The target was a bacterial DUF1330 domain-containing protein: MKGYWIAQSDVKDEAGHALYVKAAVEYLKRQGAKTLVVYRGRYEVVEGAPRSRQLVQEFPDYETALAAYHSEEYREIRKLRADTADVDLVIVEGVAPLL

The starting binder was an antibody Fv: VH: QVQLQQSGPGLVKPSGTLSLTCAVSGASIYEFGLWSWVRQSPGRGLEWIGGIFVFEITTYSPSLKSRVTMSVDQPKNQFSLHLTSVTAADTAVYYCARFADYKDYWGQGTLVTVSS VL: DIQLTQSPSSLSVSVGDRVTITCRASQAIYNYLAWYQQKPGKAPKLLLYATSNLQSGVPSRFSGSGSGTDFTLTISSLQPEDFATYYCQHYSYYYFFGGGTKVEIK

In silico complex, binder last:
């Protein structure tokens, strides 16, 4: 079963946040992440008050997704976004593939 | 001020590779946006070739994807187009552009001629 | 693939005329349609997005309408600076441009 980072963010400082994005792109690739949703596409808020940017990263399994977040390397990278964005992030296990 | 400055040769031989570079100033290429190449042949309209979004997500026009690659030079804050196996049909003005939040930035355009 | 068909491909008009340009999508695209103006030797300039929203700095004589597959750009009273080629564009995972409409001033 795959593991997932599901994130919603509001970016307050685009130029500063770009530093986080640069570091995160390289790191997440090394962790085997595949971007399924990046805030490039169309979206519509149909209920609630979600943050403005949606991101979904897929990992080989839940343990890999969890380890990627809790690593010392990601802890240092995360500091780059501490003051540039408000982020909600959950790490979840996917279901088994159908057929 | 965000500015996109194009560079690269204006003449390419048939069957060769067209290579262009877009230097970005006033913004990071890791900021929000689709960093794109668009071309326009004489007497024909605009054709989107492809683009790079954050997390190195590349998208290429279905009609060109077998011949197109795009890349980022992180230290130089630049992105590039490579179009292989060119013919006279690839003669066009090439633009780099950033599409984001209903605000565009465009390079100055480069006429690339495919000729012996 | 989504194809955008613009009509007409060209027209000759006088200053003050009402100009209407249509764009038809090969399948429904909701309101994800933009209009661009391009003058000779220049890069395209975004005029409208999301069918009808004027970009900052665009004169109010430009307007857009439509939904689904059929879209229209209108210039209510053509000015000398409006001589240009106009393109519709659908923006989604891929970007598709229409074939363009050349507006020539008589």

The site combined a helical face of the target, running from E14 to K29, with the loop around V38, Y39, R40 and R42 and nearby strand residues. CDR-H1 and CDR-H2 of the binder lay against the helices and loop, while the light chain met the two arginines.

Binder residues carry H: or L: for the heavy or light chain, target residues have no prefix, and numbering is sequential along each chain. Each variant was built on and compared with the reference, the best design up to that point. All structures and binding effects were computed, and none was tested by experiment.

## Variant 1: H:F53→I

In CDR-H2, H:F53 packed against V38, Y39 and R40. With H:F53→I, predicted affinity was higher, and this variant became the reference. Isoleucine stayed against V38 and R40 but lost Y39. A smaller hydrophobic side chain may have suited this version of the loop, although the contacts did not explain the gain.

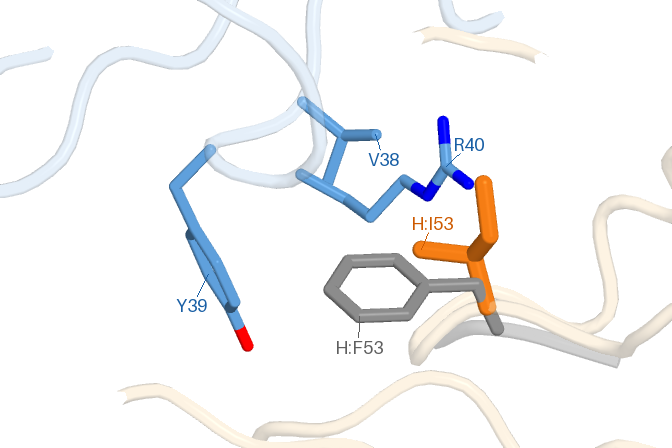
H:F53→I beside V38, Y39 and R40, with the old side chain gray, the new one orange and target residues blue. Dashes in these pictures mark polar contacts in a single prediction; the text goes by what most predictions agree on, which may be fewer bonds.

## Variant 2: H:F55→W, H:I57→D and H:D101→E

This variant combined H:F55→W and H:I57→D in CDR-H2 with H:D101→E in CDR-H3. H:F55 had touched V25 and L55, H:I57 had touched T35, and H:D101 had no stable target contact. The combination was predicted to be beneficial, and all three substitutions were carried forward.

H:W55 packed against V21, A24, V25, L28, V38, Y39 and L55, and hydrogen-bonded to Y39 and through a backbone interaction to T35. Neither new acidic residue engaged the target steadily. A larger ring covering more hydrophobic surface was a plausible explanation, but no substitution's share was isolated.

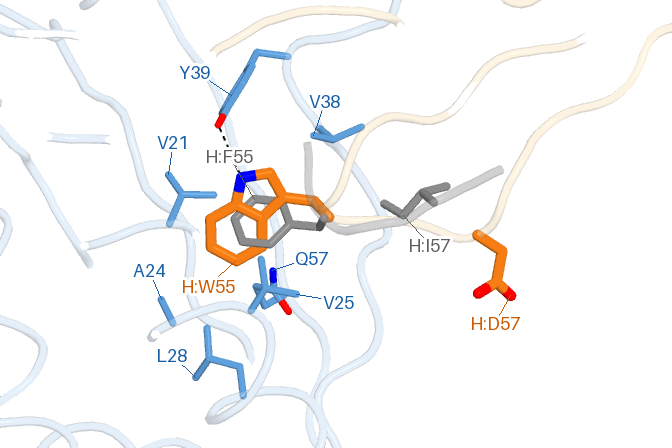
H:F55→W and H:I57→D, shown with V21, A24, V25, L28, V38, Y39 and Q57.

## Variant 3: L:Y93→M

L:Y93, in CDR-L3, packed against R40 and made a backbone hydrogen bond to it. L:Y93→M was predicted to be neutral and was not kept. Methionine preserved the hydrogen bond but not the packing, and elsewhere H:W55 lost contact with Y39. The tyrosine ring was apparently dispensable, perhaps because a backbone bond does not require a particular side chain.

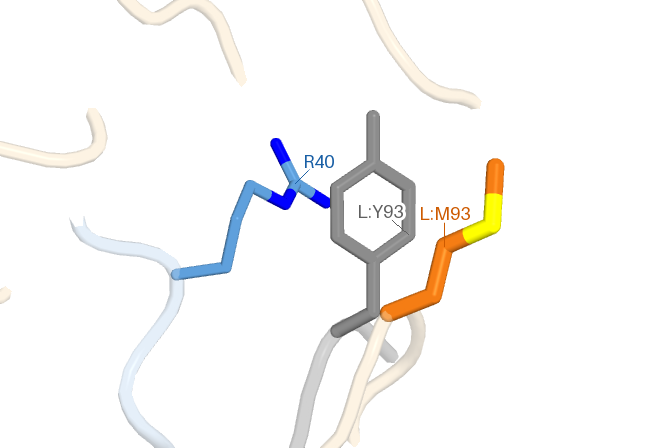
L:Y93→M next to R40.

## Variant 4: H:I53→F

In the reference, H:I53 now packed only against R40. H:I53→F restored the original residue, and predicted affinity was higher, making this the new reference. The ring again met V38, Y39 and R40. R40 also gained packing from H:F32 and a hydrogen bond from H:T59, while L:Y32 bonded to the Y43 backbone.

The preference seen in variant 1 had thus reversed. The intervening substitutions, possibly the nearby H:W55, seemed to have changed which shape fitted best.

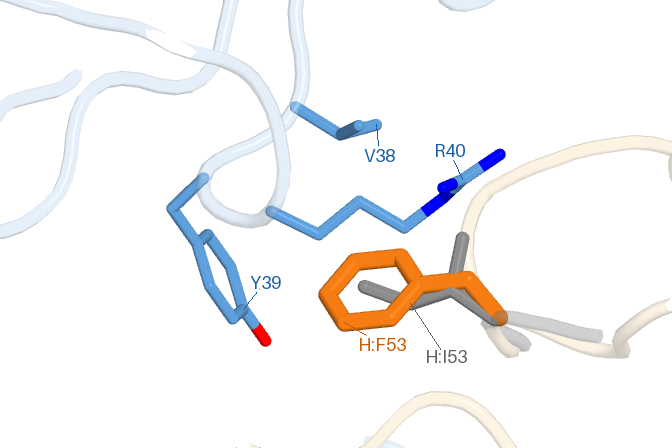
H:I53→F beside V38, Y39 and R40.

## Variant 5: L:Y32→P

L:Y32→P replaced a CDR-L1 tyrosine that packed against R42 and hydrogen-bonded to the Y43 backbone. Predicted affinity was essentially unchanged, so the reference stood. Proline still touched R42 but made no bond to Y43, suggesting that this bond added little.

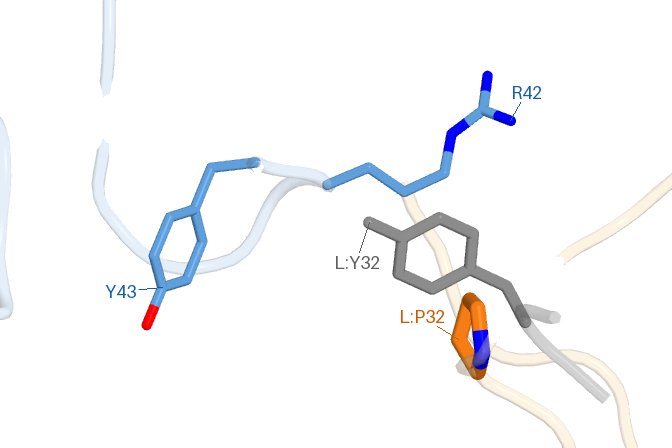
L:Y32→P with R42 and Y43.

## Variant 6: H:F32→W, H:F53→Y and L:Y32→L

H:F32→W, H:F53→Y and L:Y32→L were made together. H:F32, in CDR-H1, had packed against Y39, R40 and R53 and made a backbone hydrogen bond to E14. H:F53 had covered V38 through R40, and L:Y32 had contacted R42 and Y43. The set was predicted to be strongly deleterious and was discarded.

H:W32 lost R40, L:L32 lost the Y43 bond, and H:Y53 added a hydrogen bond to Y39. Enlarging two rings against the same target loop may have crowded it, but this variant could not separate the three effects.

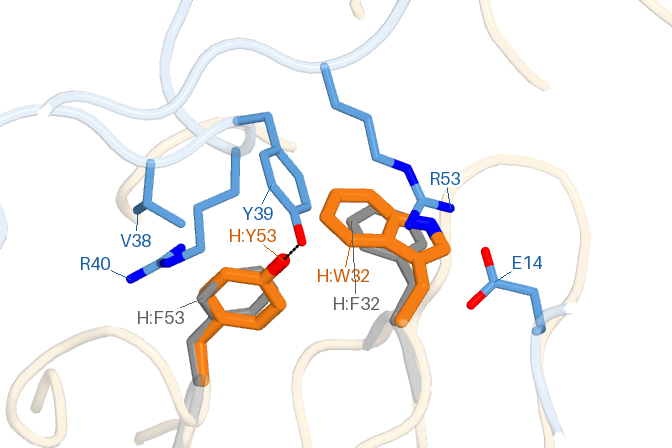
H:F32→W and H:F53→Y among E14, V38, Y39, R40 and R53.

## Variant 7: H:F32→G

H:F32→G removed the side chain that lay against Y39, R40 and R53, at the position bonded to E14. Predicted affinity was lower, and phenylalanine was retained. Glycine held no lasting target contact, and H:E31 came close to the like-charged E14. The ring probably both supplied packing and helped position CDR-H1.

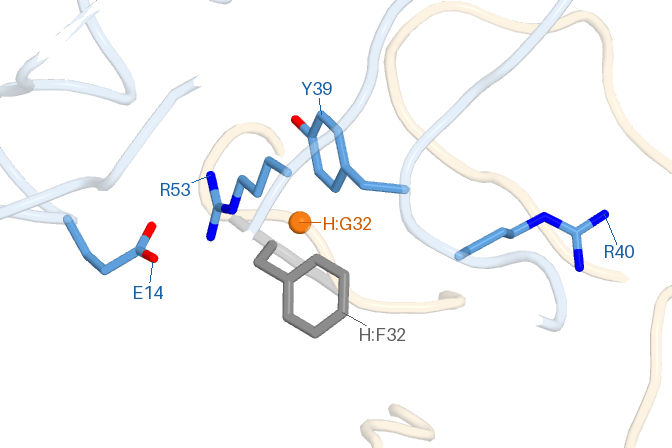
H:F32→G with E14, Y39, R40 and R53.

## Variant 8: H:W55→D

H:W55 packed against V21, A24, V25, L28, Y39, L55 and Q57, with hydrogen bonds to T35 and Y39. After H:W55→D, predicted affinity was much lower, and the variant was dropped. No reliable bound arrangement emerged, so new contacts could not be assigned. A short, charged side chain would be expected to fill this largely hydrophobic pocket poorly.

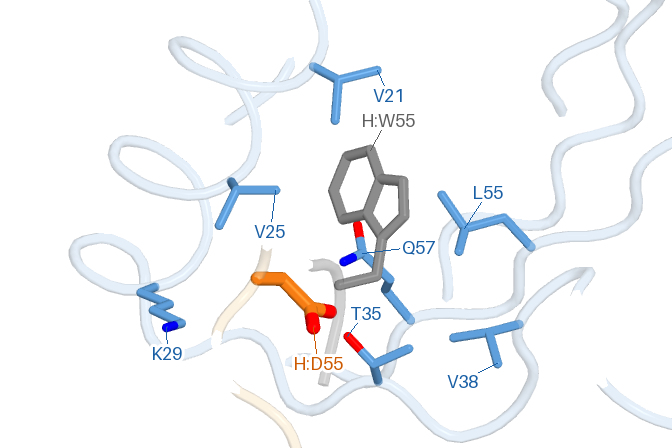
H:W55→D overlaid on the earlier design's pose, with V21, V25, K29, T35, V38, L55 and Q57.

## Variant 9: L:S92→G

In CDR-L3, L:S92 rested against R42. The substitution L:S92→G was predicted to be neutral, leaving the reference in place. Glycine only grazed R40 and R42, and H:F32 lost its R40 contact. The small serine side chain seemed to contribute little.

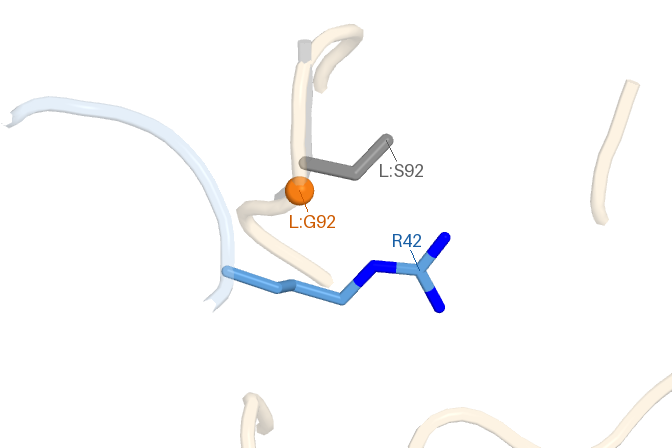
L:S92→G next to R42.

## Variant 10: H:F99→K

H:F99→K changed a CDR-H3 residue with no persistent target contact. It was predicted to be beneficial and entered the reference. Lysine did not engage the target either. Elsewhere, H:V54 gained packing against V25 and L:Y32 lost its bond to Y43. An indirect effect on loop shape or overall charge was possible, but the contacts offered no clear explanation.

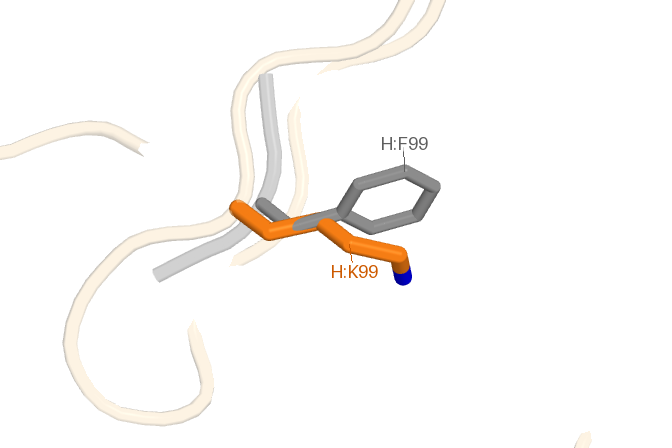
H:F99→K, with no target residue near enough to be drawn.

## Variant 11: H:F53→L

H:F53→L put an aliphatic side chain in place of the ring against V38, Y39 and R40. Predicted affinity was far lower, and the reference was unchanged. Leucine lost Y39, while H:F32 lost R40 and H:V54 lost V25. As variant 4 had suggested, hydrophobicity alone seemed insufficient here once the substitutions of variant 2 were present.

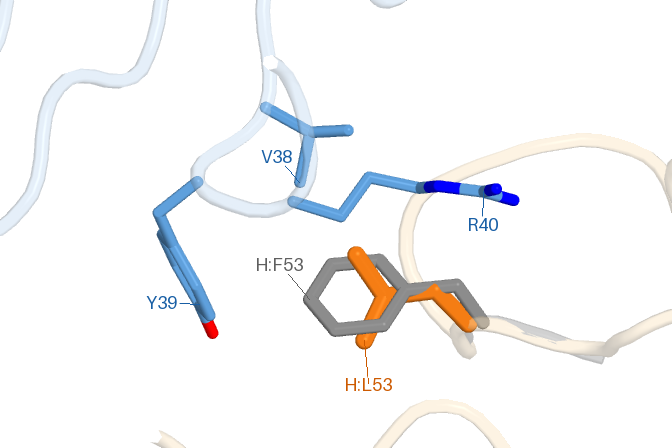
H:F53→L beside V38, Y39 and R40.

## Variant 12: H:Y30→M

H:Y30, in CDR-H1, lay along the target helix at A18, V21 and K22. H:Y30→M was predicted to be strongly deleterious and was set aside. Methionine kept V21 and K22 but missed A18, and H:V54 lost V25. A broad, rigid ring probably covered this helical surface better than a narrow, flexible chain.

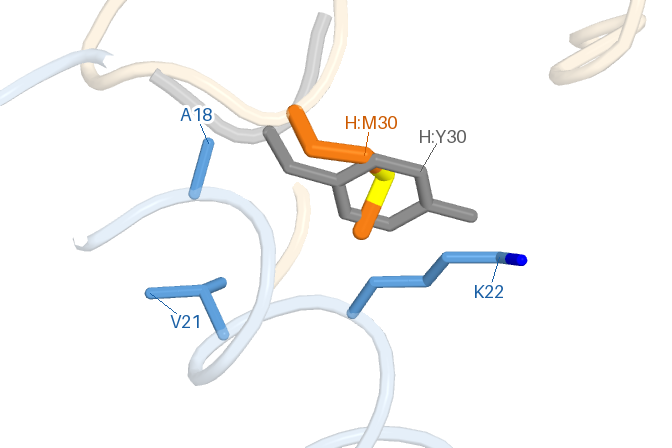
H:Y30→M against A18, V21 and K22.

## Variant 13: H:E31→R

H:E31→R reversed the charge of a CDR-H1 residue that packed against E14 and A15. Predicted affinity was much lower, so glutamate stayed. The complex could not be modeled with confidence. Arginine might have seemed a natural partner for the acidic D13 and E14, and the result had no evident structural explanation. Its bulk, or an unfavorable charge near the start of a helix, may have mattered.

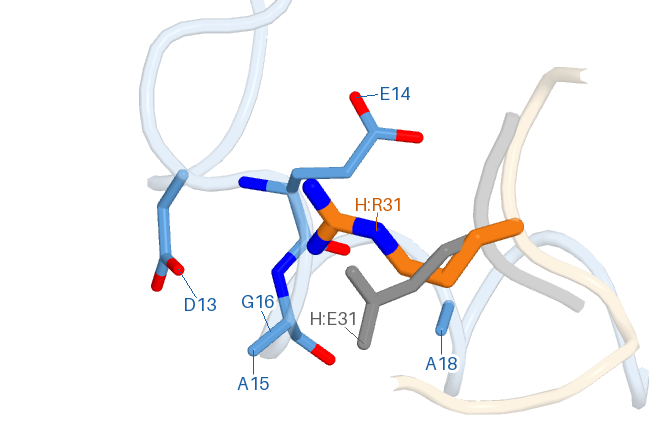
H:E31→R overlaid on the earlier design's pose, with D13, E14, A15, G16 and A18.

## Variant 14: L:Y32→E

By this point L:Y32 touched only R42. The variant carrying L:Y32→E had lower predicted affinity and was not adopted. Glutamate packed against R42 without forming a salt bridge, and neighboring contacts shifted, with L:S92 leaving R42 for a backbone bond to R40. Since proline had been tolerated, the cost more likely came from introducing a poorly paired charge than from losing the aromatic ring.

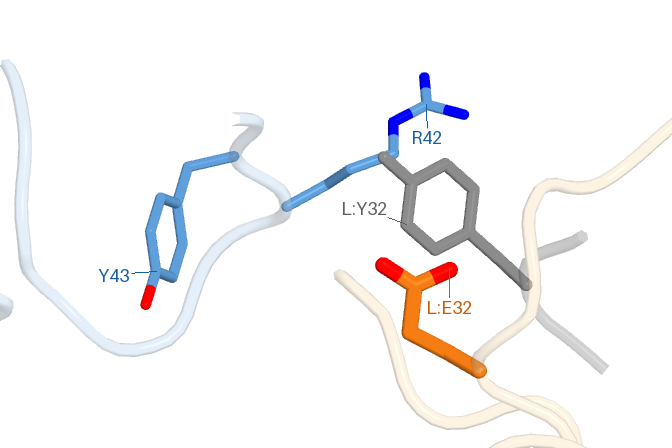
L:Y32→E with R42 and Y43.

## Variant 15: H:Y30→D, H:T59→L and L:Y91→Q

This variant joined H:Y30→D, H:T59→L and L:Y91→Q. H:Y30 had covered A18, V21 and K22, H:T59 in CDR-H2 had hydrogen-bonded to R40, and L:Y91 in CDR-L3 had just brushed R42. Together the substitutions were predicted to be strongly deleterious, and none was kept.

The binder's placement was too uncertain to read new contacts. Losing the H:Y30 ring was a plausible cause given variant 12, but leucine also removed the hydroxyl of H:T59, and the effects remained unseparated.

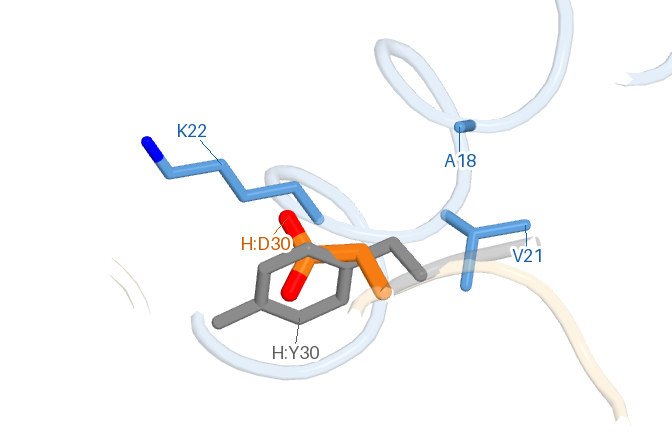
H:Y30→D overlaid on the earlier design's pose, with A18, V21 and K22.

## Variant 16: H:F53→D

H:F53→D placed an acid where the ring had packed against V38, Y39 and R40. Predicted affinity was far lower, and the reference held. Aspartate touched only V38 and did not pair with R40. H:W55 also lost its T35 bond and its packing against Y39, suggesting that position 53 helped seat the rest of CDR-H2.

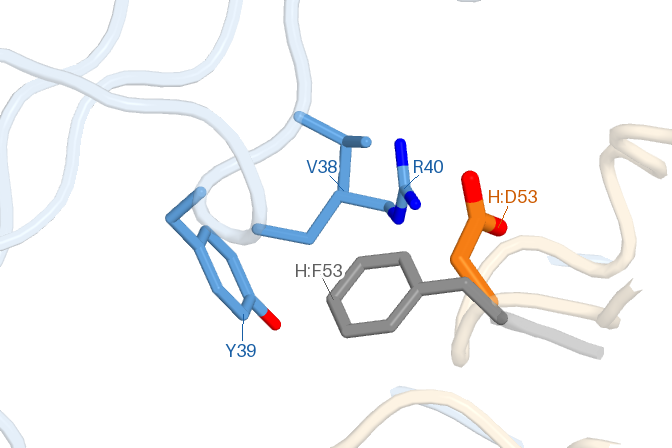
H:F53→D beside V38, Y39 and R40.

## Variant 17: H:W55→R

H:W55→R replaced the tryptophan lodged among V21, A24, V25, L28, Y39, L55 and Q57 and bonded to T35. The substitution was predicted to be severely deleterious and was not retained. As with aspartate, modeling yielded no dependable complex. Neither charge suited the pocket, which apparently called for a broad, mostly nonpolar surface that length alone could not supply.

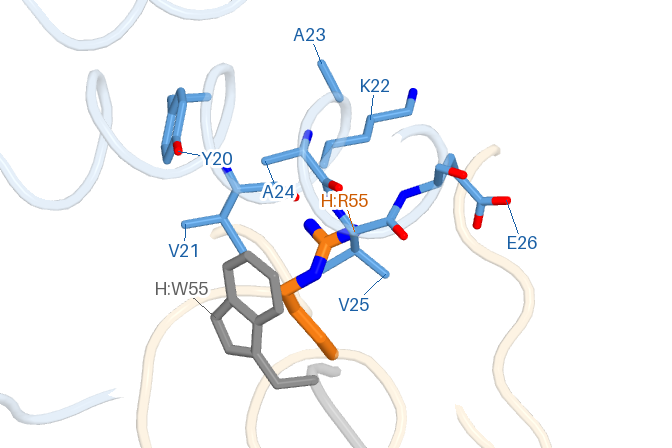
H:W55→R overlaid on the earlier design's pose, with the target helix from Y20 to E26.

## Variant 18: H:F53→Y

H:F53→Y, now made alone, added a hydroxyl to the ring against V38, Y39 and R40. Predicted affinity was much lower, and phenylalanine remained. Tyrosine kept that packing and hydrogen-bonded to Y39, but H:V54 lost V25 and H:W55 lost Q57. Accommodating the hydroxyl may have displaced CDR-H2 at a cost the new bond could not repay. This substitution could also have accounted for the loss in variant 6, though the reference differed.

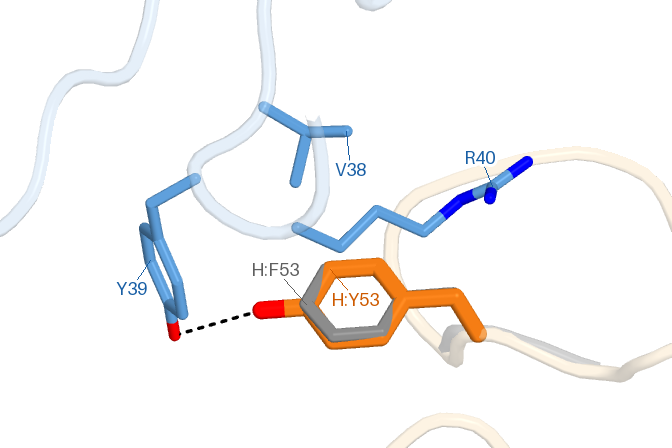
H:F53→Y beside V38, Y39 and R40.

## The final design and what the target favored

The best design was variant 10, carrying H:F55→W, H:I57→D, H:F99→K and H:D101→E. Its interface was modeled confidently, and its predicted affinity was much higher than that of the starting binder.

Its sequences were: VH: QVQLQQSGPGLVKPSGTLSLTCAVSGASIYEFGLWSWVRQSPGRGLEWIGGIFVWEDTTYSPSLKSRVTMSVDQPKNQFSLHLTSVTAADTAVYYCARKAEYKDYWGQGTLVTVSS VL: DIQLTQSPSSLSVSVGDRVTITCRASQAIYNYLAWYQQKPGKAPKLLLYATSNLQSGVPSRFSGSGSGTDFTLTISSLQPEDFATYYCQHYSYYYFFGGGTKVEIK

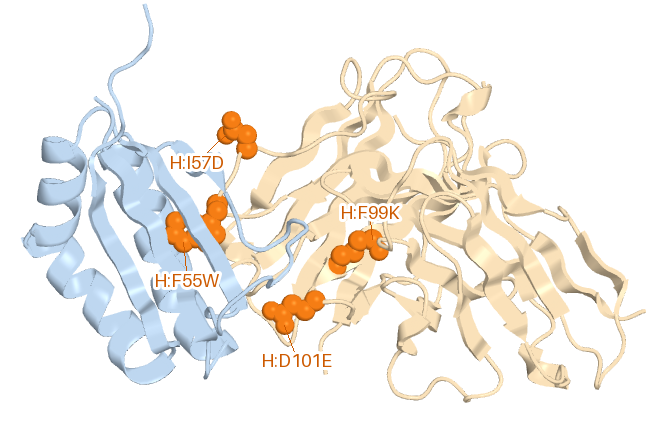
The whole final complex, with the target pale blue, the binder pale orange and side chains differing from the start as orange spheres.

The predictions favored an interface carried by heavy-chain aromatics. H:W55 filled the hydrophobic pocket around V21, A24, V25, L28 and L55. Alongside it, the V38–R40 loop preferred phenylalanine at H:53, with isoleucine ahead only in the starting background. H:Y30 covered the helix at A18, V21 and K22, and H:F32 lay against Y39, R40 and R53. Glutamate was favored over arginine at H:31, and lysine over phenylalanine at H:99, both for unclear reasons.

R40 was further held by hydrogen bonds from H:T59 and L:Y93 and a salt bridge from H:E56, although their individual value was not established. The light chain was more permissive, tolerating L:Y32→P, L:S92→G and L:Y93→M without predicted gain.

The predictions argued against charges at H:55, against smaller or more polar residues at H:53 in the final background, and against removing the rings at H:30 or H:32. They also disfavored adding a charge merely because an opposite one lay nearby, as at H:31, H:53 and L:32. Close aromatic packing appeared to serve this site better than an added charge or hydrogen bond.